Biochemist: A lone tyrosine stands out among the aliphatic and polar side chains of this site on a Streptomyces AcrR-family transcriptional regulator.

The target is MIWLMDDSAVVGRGSRRVGRGGRQRDDTRDADILDATLEVLAEVGYERMTMNAVAARAHAGKATVYRRWESKPQLVLDAFRHMGRTAKIEQPPDTGSLREDLRAMFKPGAIEEKQRKLSVTKGLLSMASQDLEVAEITNAVCIEPWASAFREMIDRAIARGEMADDVDLNMLSRLIPSLAAYRALVEGKSVDRPFLLDMVDKLLLPAAGVAPPVSD

Our starting minibinder is MEEALERLLKFMGGGDKKKVEDLSNEDLLELFEPAVIEAAVRVANGESPKPYEKAIDQFLEVLRKRR

Structure prediction before any mutation:
């Protein structure tokens, strides 16, 4: 009965998939648990979320979840880190112009995804700030995904001579993502395409020095 | 304690007499992001973001002028 079930599970339906699948399935299981965490958070909020509810949603054993995450705050933090990683822009626009690359980034779908992440982060900040590393979450979810894409576009602009190579790459790449976070999380205003394009033309490009020495 | 937050508090309190216009772009970013995060935490806790909001507005004004 329990012996037979335990032997079957242990003998290893997992073990038989050993070479290729064993470790890879463990990583996929972690991602499933982290995705379930985000879903439960969205449904019931941080205070009502339990690690048991996450396990049930993910179809995972309670012991599996507790073995991987010592606490609810750690599980939630890793779920947000996971969200940030899966939101990376894999191939940023490459039009041959920094201005046009930046403008091409702000498609409706990308803006909607950004606004969704900001809304989730805002809700989390109101509920659990002392338990969580607010700066790390805000960076991973709201800043770094776009900043990473901007760094690639700025690097290309430098390489083609559009701008000088002595610029503060870290500052330039994080400027607009940080402003979007400020607009949403502090001012309570929407982050829309007119706002983002205005920040490109009036703030980022001037700070990058795009116009004067290398191009008109 | 984070050095960036400590520097921000000194700037806001007047202990650092550097004008915001004299800050490098790197210095502005170093102060700007902590100010945004602290303002967001205050709003999330039902508190006024105004101390950090003022610093943020000053940083933005300087960045807009650097063309």
């Amino acid at each position: 009965m329990i012996w037979l079930m335990d032997d079957s599970a242990v003998v290893g339906r997992g073990s038989r998939r050993v070479g290729r699948g064993g470790r890879q399935r463990d990583d996929t299981r972690d991602a499933d648990i982290l995705d379930a965490t985000l879903e439960v958070l969205a449904e019931v909020g941080y205070e009502r979320m339990t690690m048991n509810a996450v396990a049930a949603r993910a179809h995972a054993g309670k012991a599996t979840v507790y073995r991987r995450w010592e606490s609810k705050p750690q599980l939630v933090l890793d779920a947000f880190r996971h969200m940030g990683r899966t939101a990376k822009i894999e191939q940023p626009p490459d039009t041959g112009s920094l201005r046009e690359d930046l403008r091409a980034m702000f498609k409706p779908g990308a803006i909607e995804e950004k606004q969704r992440k900001l809304s989730v982060t805002k809700g989390l900040l109101s509920m659990a700030s002392q338990d969580l590393e607010v700066a790390e979450i805000t960076n991973a979810v709201c800043i770094e995904p776009w900043a990473s894409a901007f760094r690639e576009m700025i690097d290309r602009a430098i390489a083609r001579g559009e701008m000088a190579d002595d610029v503060d790459l870290n500052m330039l790449s994080r400027l607009i993502p940080s402003l979007a976070a400020y607009r949403a999380l502090v001012e309570g205003k929407s982050v829309d395409r007119p706002f983002l394009l205005d920040m490109v033309d009036k703030l980022l490009l001037p700070a990058a020095g795009v116009a004067p020495p290398v191009s008109d | 304690m984070e050095e960036a937050l400590e520097r921000l508090l000194k700037f806001m309190g007047g202990g650092d007499k550097k004008k915001v216009e004299d800050l490098s772009n790197e210095d502005l970013l170093e102060l700007f992001e902590p100010a945004v995060i602290e303002a967001a935490v205050r709003v999330a806790n039902g508190e006024s973001p105004k101390p950090y909001e003022k610093a943020i507005d000053q940083f933005l004004e300087v960045l807009r002028k650097r063309r």

Structural biologist: Every structure and binding effect here is computed, not measured.

Biochemist: Might the binder's E53V variant be expected to bind more poorly?

Structural biologist: No; it should bind better. The starting design has no reliable placement, whereas V53, on helix 3, grazes the target's Y182 and V186. Losing a charge beside those nonpolar surfaces plausibly helps. This becomes the baseline.

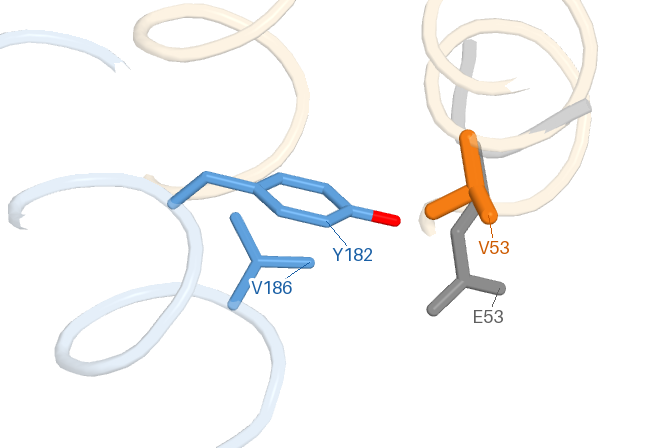
E53V near target Y182 and V186, with the old side chain gray, the new orange and target residues blue. Each close-up shows one of several predicted models, with close polar atoms joined by dashes; a bond that most other predictions lack is treated as absent in the text.

Biochemist: What's the verdict on F32N?

Structural biologist: Very unfavourable, with much weaker predicted binding. F32, on helix 2, rests against the target's S178 and L179; with asparagine, the binder has no convincing position. A small polar amide probably cannot replace that broad hydrophobic ring.

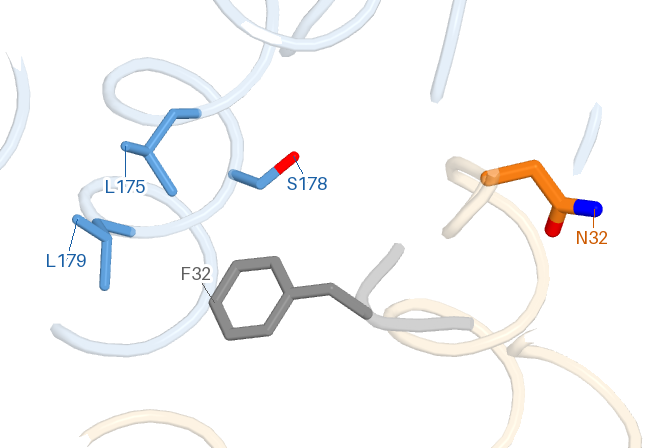
F32N laid onto the earlier pose, with target L175, S178 and L179.

Biochemist: How would A39P with R67G change engagement?

Structural biologist: It should weaken it greatly. A39 sits against target V186 and the terminal R67 against P206, but the variant cannot be placed reliably. Proline may distort helix 2, though the swaps aren't separated.

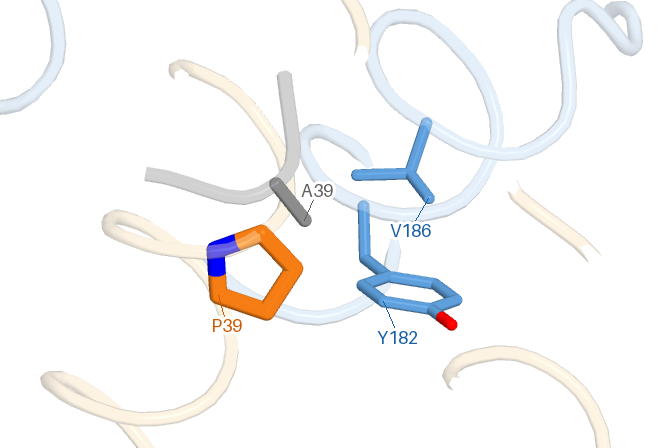
A39P near target Y182 and V186.

Biochemist: Might L60I be expected to bind more poorly?

Structural biologist: No; better binding is predicted, so it joins the baseline. Both side chains reach from helix 3 to target L179. Isoleucine's branching may fit more snugly, but the contacts don't show why.

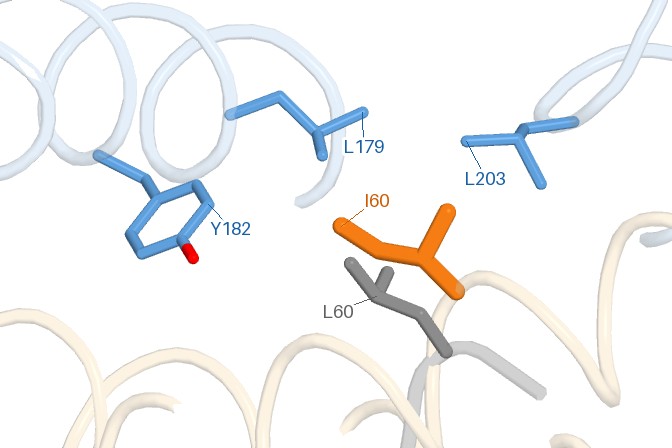
L60I among target L179, Y182 and L203.

Biochemist: What's the verdict on I37F with A44E?

Structural biologist: Favourable: predicted binding improves, and both carry forward. On helix 2, I37 meets target A135, whereas F37 brushes L125; position 44 touches L125 either way. Binder I60 gains L203 while E33 loses I143. Neither swap can take sole credit.

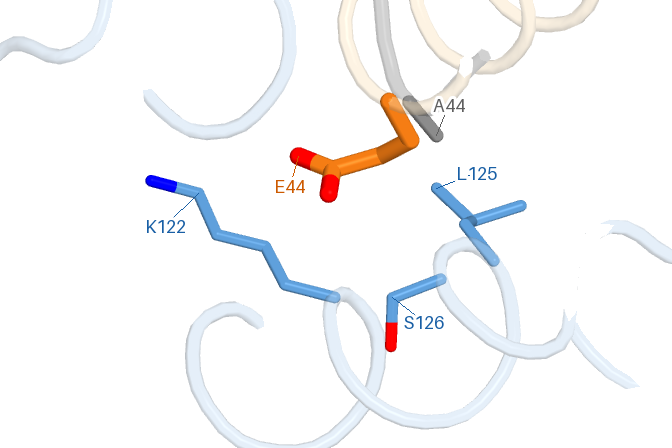
A44E beside target K122, L125 and S126.

Biochemist: How would E44A, N45Q and R64A together change engagement?

Structural biologist: They should strengthen it, giving a new baseline. The restored A44 meets target S126 as well as L125. Q45 skims L125, S126 and A128, where the shorter asparagine makes no lasting contact. R64 lies against L203, while A64 only grazes it and K202. Binder I60 trades L203 for Y182, and D57 approaches the like-charged E187. Individual contributions remain unclear.

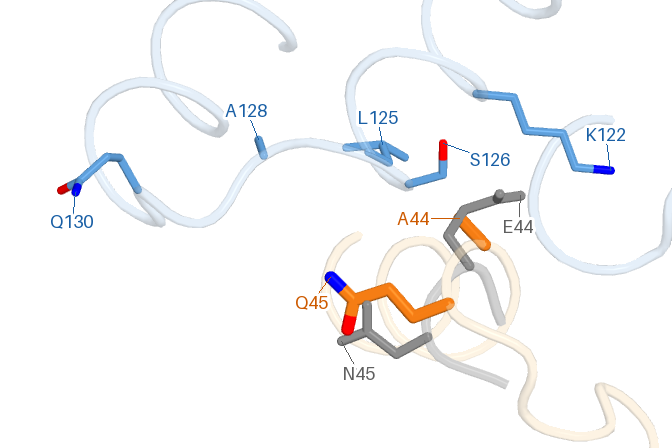
E44A and N45Q with target K122, L125, S126, A128 and Q130.

Biochemist: Might G13F be expected to bind more poorly?

Structural biologist: No; binding should be similar. Neither residue at this helix 1 position holds a target contact, so the ring apparently adds nothing. The baseline stays.

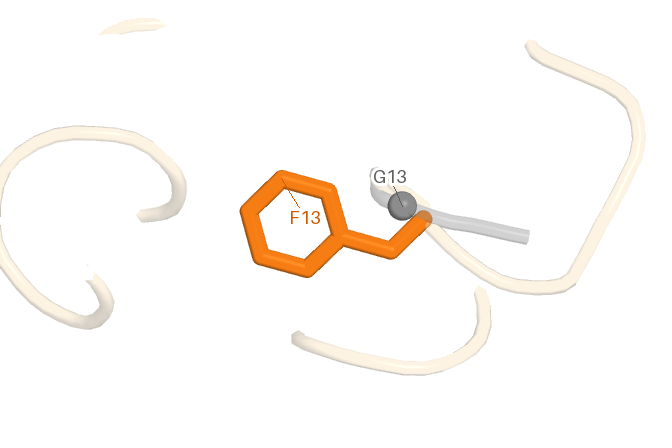
G13F, with no target residue close enough to draw.

Biochemist: What's the verdict on E30Q, F37M and A40G?

Structural biologist: Strongly unfavourable in the prediction. In the baseline, E30 grazes target M171, F37 now lies against T138, and A40 meets L185. The variant has no dependable placement. Glycine could loosen helix 2 and methionine lacks the ring's flat face, but neither is isolated.

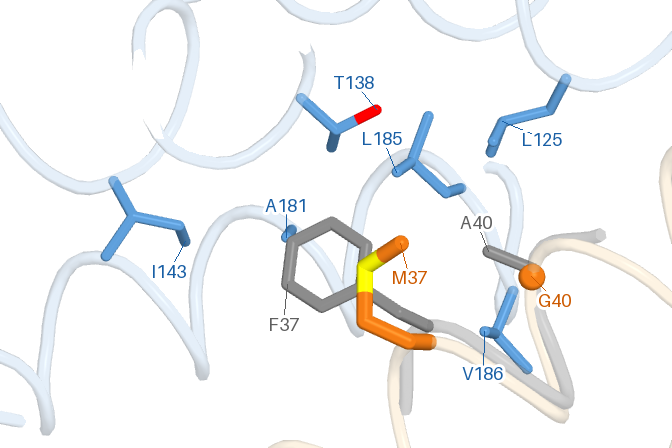
F37M and A40G with target L125, T138, I143, A181, L185 and V186.

Biochemist: How would Q45K with D57F change engagement?

Structural biologist: It should weaken it sharply, and the binder's position becomes uncertain. Q45's contacts around target L125 are light, while D57, on helix 3, hydrogen-bonds to Y182 despite nearby E187. Phenylalanine cannot make that bond, though lysine may also contribute.

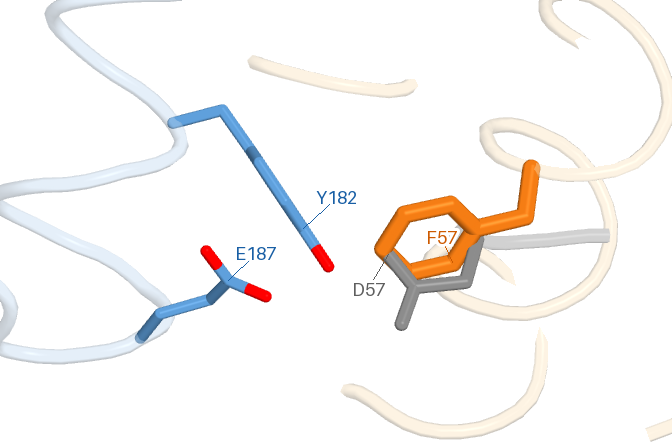
D57F beside target Y182 and E187.

Biochemist: Might L63V be expected to bind more poorly?

Structural biologist: No; expect similar binding. On helix 3, valine meets target L203 more fully than leucine does. Binder E33 gains a hydrogen bond to S178, and Q45 one to L125's backbone. Those additions bring no clear benefit, so L63 stays.

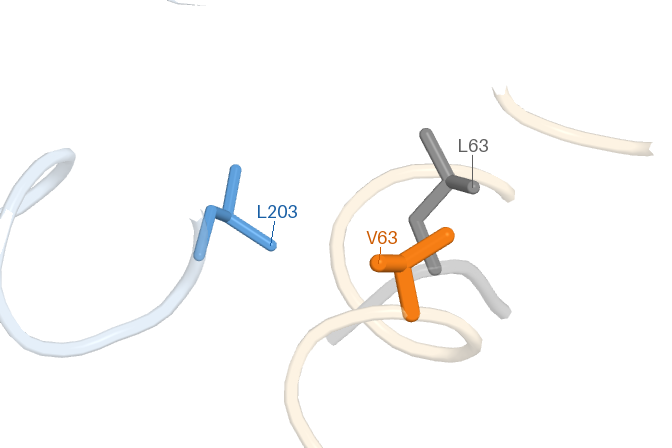
L63V beside target L203.

Biochemist: What's the verdict on E26Y with D57F?

Structural biologist: Unfavourable, with far weaker binding predicted. E26, on helix 2, touches target M171 near the like-charged D168; tyrosine lies against D168 instead. F57 only brushes Y182, without aspartate's hydrogen bond. Both D57F combinations fare badly, which suggests that bond matters without proving it.

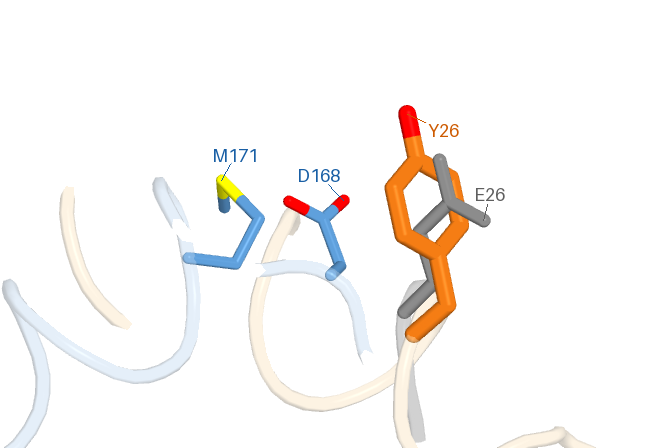
E26Y near target D168 and M171.

Biochemist: How would F59L change engagement?

Structural biologist: It should strengthen it, and it enters the baseline. Neither residue keeps a target contact, yet binder F32 gains L175, Q45 hydrogen-bonds to L125's backbone, and E26 no longer sits near D168. Perhaps leucine on helix 3 lets the binder's helices settle differently.

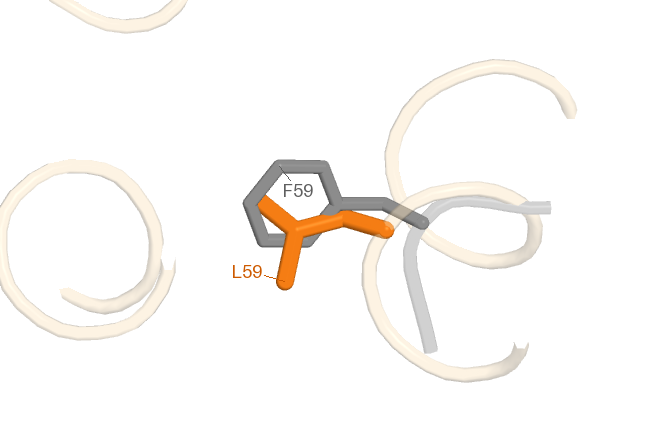
F59L, with no target residue within drawing range.

Biochemist: Might A4F, E26T and E30A together be expected to bind more poorly?

Structural biologist: Yes, much poorer binding is expected. Position 4, on helix 1, stays off the target. Both glutamates graze target M171; T26 instead hydrogen-bonds to D168, and A30 makes no lasting contact. The new bond evidently doesn't rescue the combination.

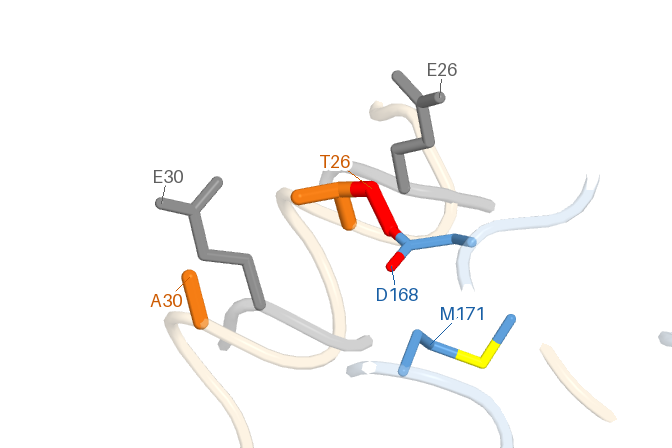
E26T and E30A near target D168 and M171.

Biochemist: What's the verdict on A4F alone?

Structural biologist: Unfavourable, with weaker predicted binding, though less so than the triple swap. Position 4 still contacts nothing on the target, but binder F32 loses L175, and V53 loses E187 and its backbone hydrogen bond to Y182. New contacts with M171, L125 and V186 don't compensate. The added bulk may shift the helices.

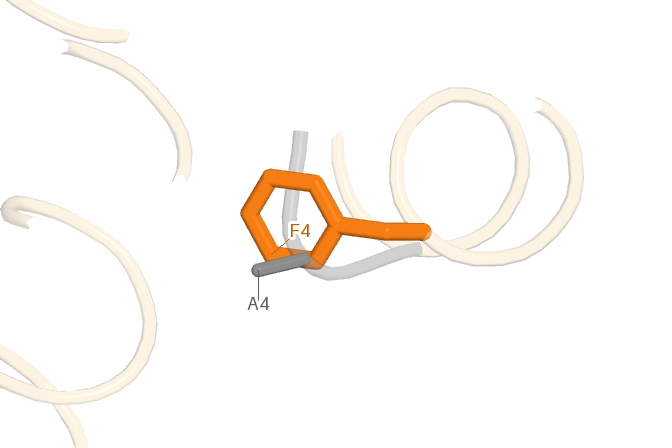
A4F, with the old binder laid onto the new pose and no target residue nearby.

Biochemist: How would D16E change engagement?

Structural biologist: It should weaken it greatly. This loop position has no stable target contact with either acid. The same F32 and V53 contacts disappear, while binder L29 gains N170, and F37 and V41 gain L125. Why one extra methylene does this is unexplained.

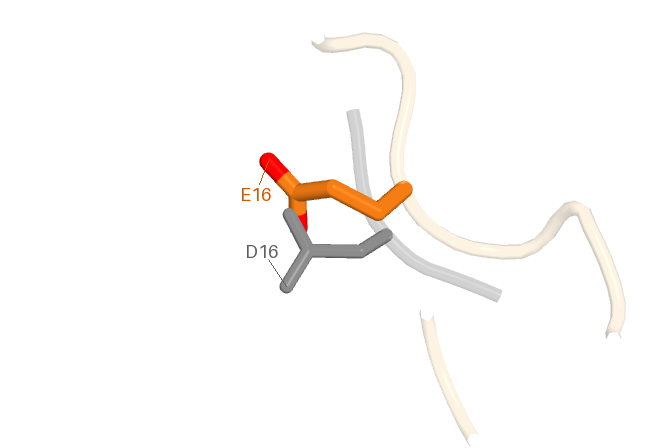
D16E, with the old binder laid onto the new pose and no target residue nearby.

Biochemist: Might E26T alone be expected to bind more poorly?

Structural biologist: No; binding should be similar, so the baseline stands. Threonine gives up a light and seemingly dispensable touch on target M171. That points to A4F, E30A or their combination with it in the triple swap's decline.

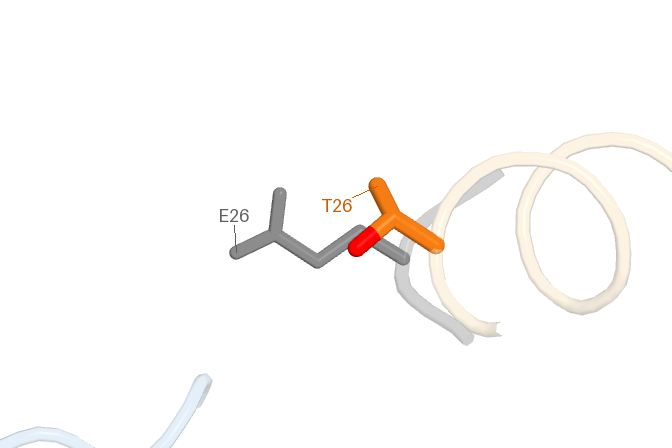
E26T, with no target residue close enough to draw.

Biochemist: What's the verdict on L5V with D22E?

Structural biologist: Neutral. Predicted binding is about unchanged, and neither is kept. These helix 1 and loop positions stay clear of the target. Binder F37 exchanges A135 for I143 and A181, and E33 hydrogen-bonds to S178, without evident gain.

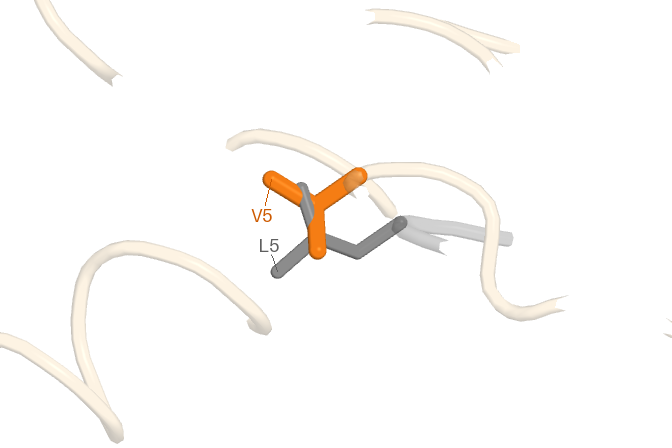
L5V, with no target residue within drawing range.

Biochemist: How would V53H change engagement?

Structural biologist: It should weaken it severely. V53 lies against target E187 and makes a backbone hydrogen bond to Y182; histidine merely brushes Y182. Binder F32 loses L175 and E26 nears the like-charged D168, despite new contacts with M171 and L125. With glutamate also inferior, this spot seems to suit a compact nonpolar residue.

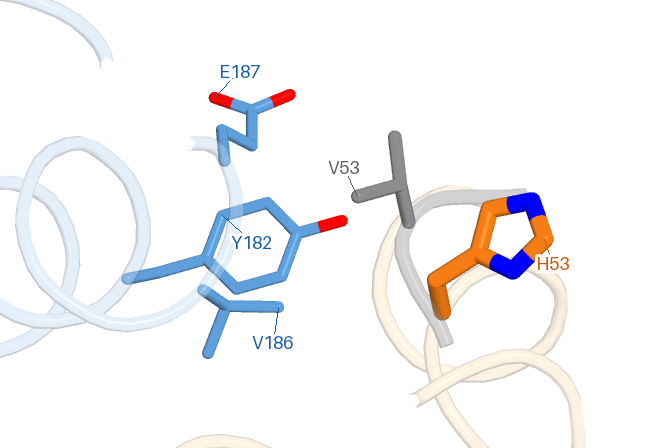
V53H among target Y182, V186 and E187.

Biochemist: Which design comes out best, and what does this target want?

Structural biologist: The baseline carrying I37F, N45Q, E53V, F59L, L60I and R64A. Its modelled interface is confident, and its predicted binding far better than the start's.

Its sequence is MEEALERLLKFMGGGDKKKVEDLSNEDLLELFEPAVFEAAVRVAQGESPKPYVKAIDQLIEVLAKRR

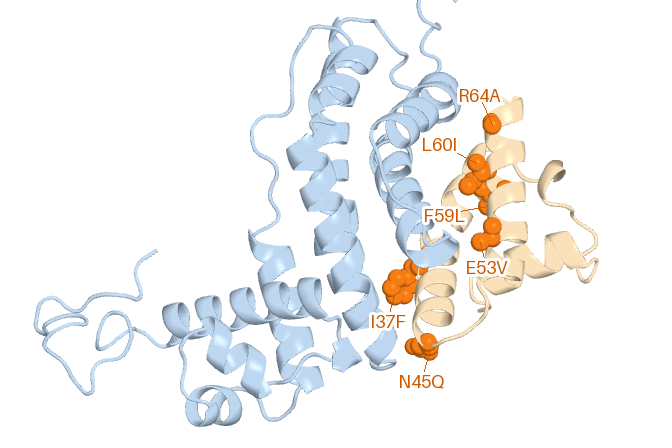
The final complex, with the target pale blue, the binder pale orange and side chains differing from the start as orange spheres.

Structural biologist: The predictions favor a largely hydrophobic face on helices 2 and 3. Target Y182 is central, surrounded by binder V36, I56 and I60 and hydrogen-bonded to D57 and the backbone of compact V53. Aromatic F32 covers L175, S178 and L179, while F37 covers V134, A135 and T138. Small alanines at 39, 40 and 44 fit against V186, L185 and the L125–S126 pair, respectively. At the edges, binder L29 meets M171, E33 forms a salt bridge with R174, and Q45 bonds to L125's backbone.

They disfavor asparagine at 32 and glutamate or histidine at 53. Less certainly, since these come only in combinations, avoid proline or glycine in helix 2 and phenylalanine at 57. Positions off the interface count too: the predictions prefer leucine at 59, alanine at 4 and aspartate at 16.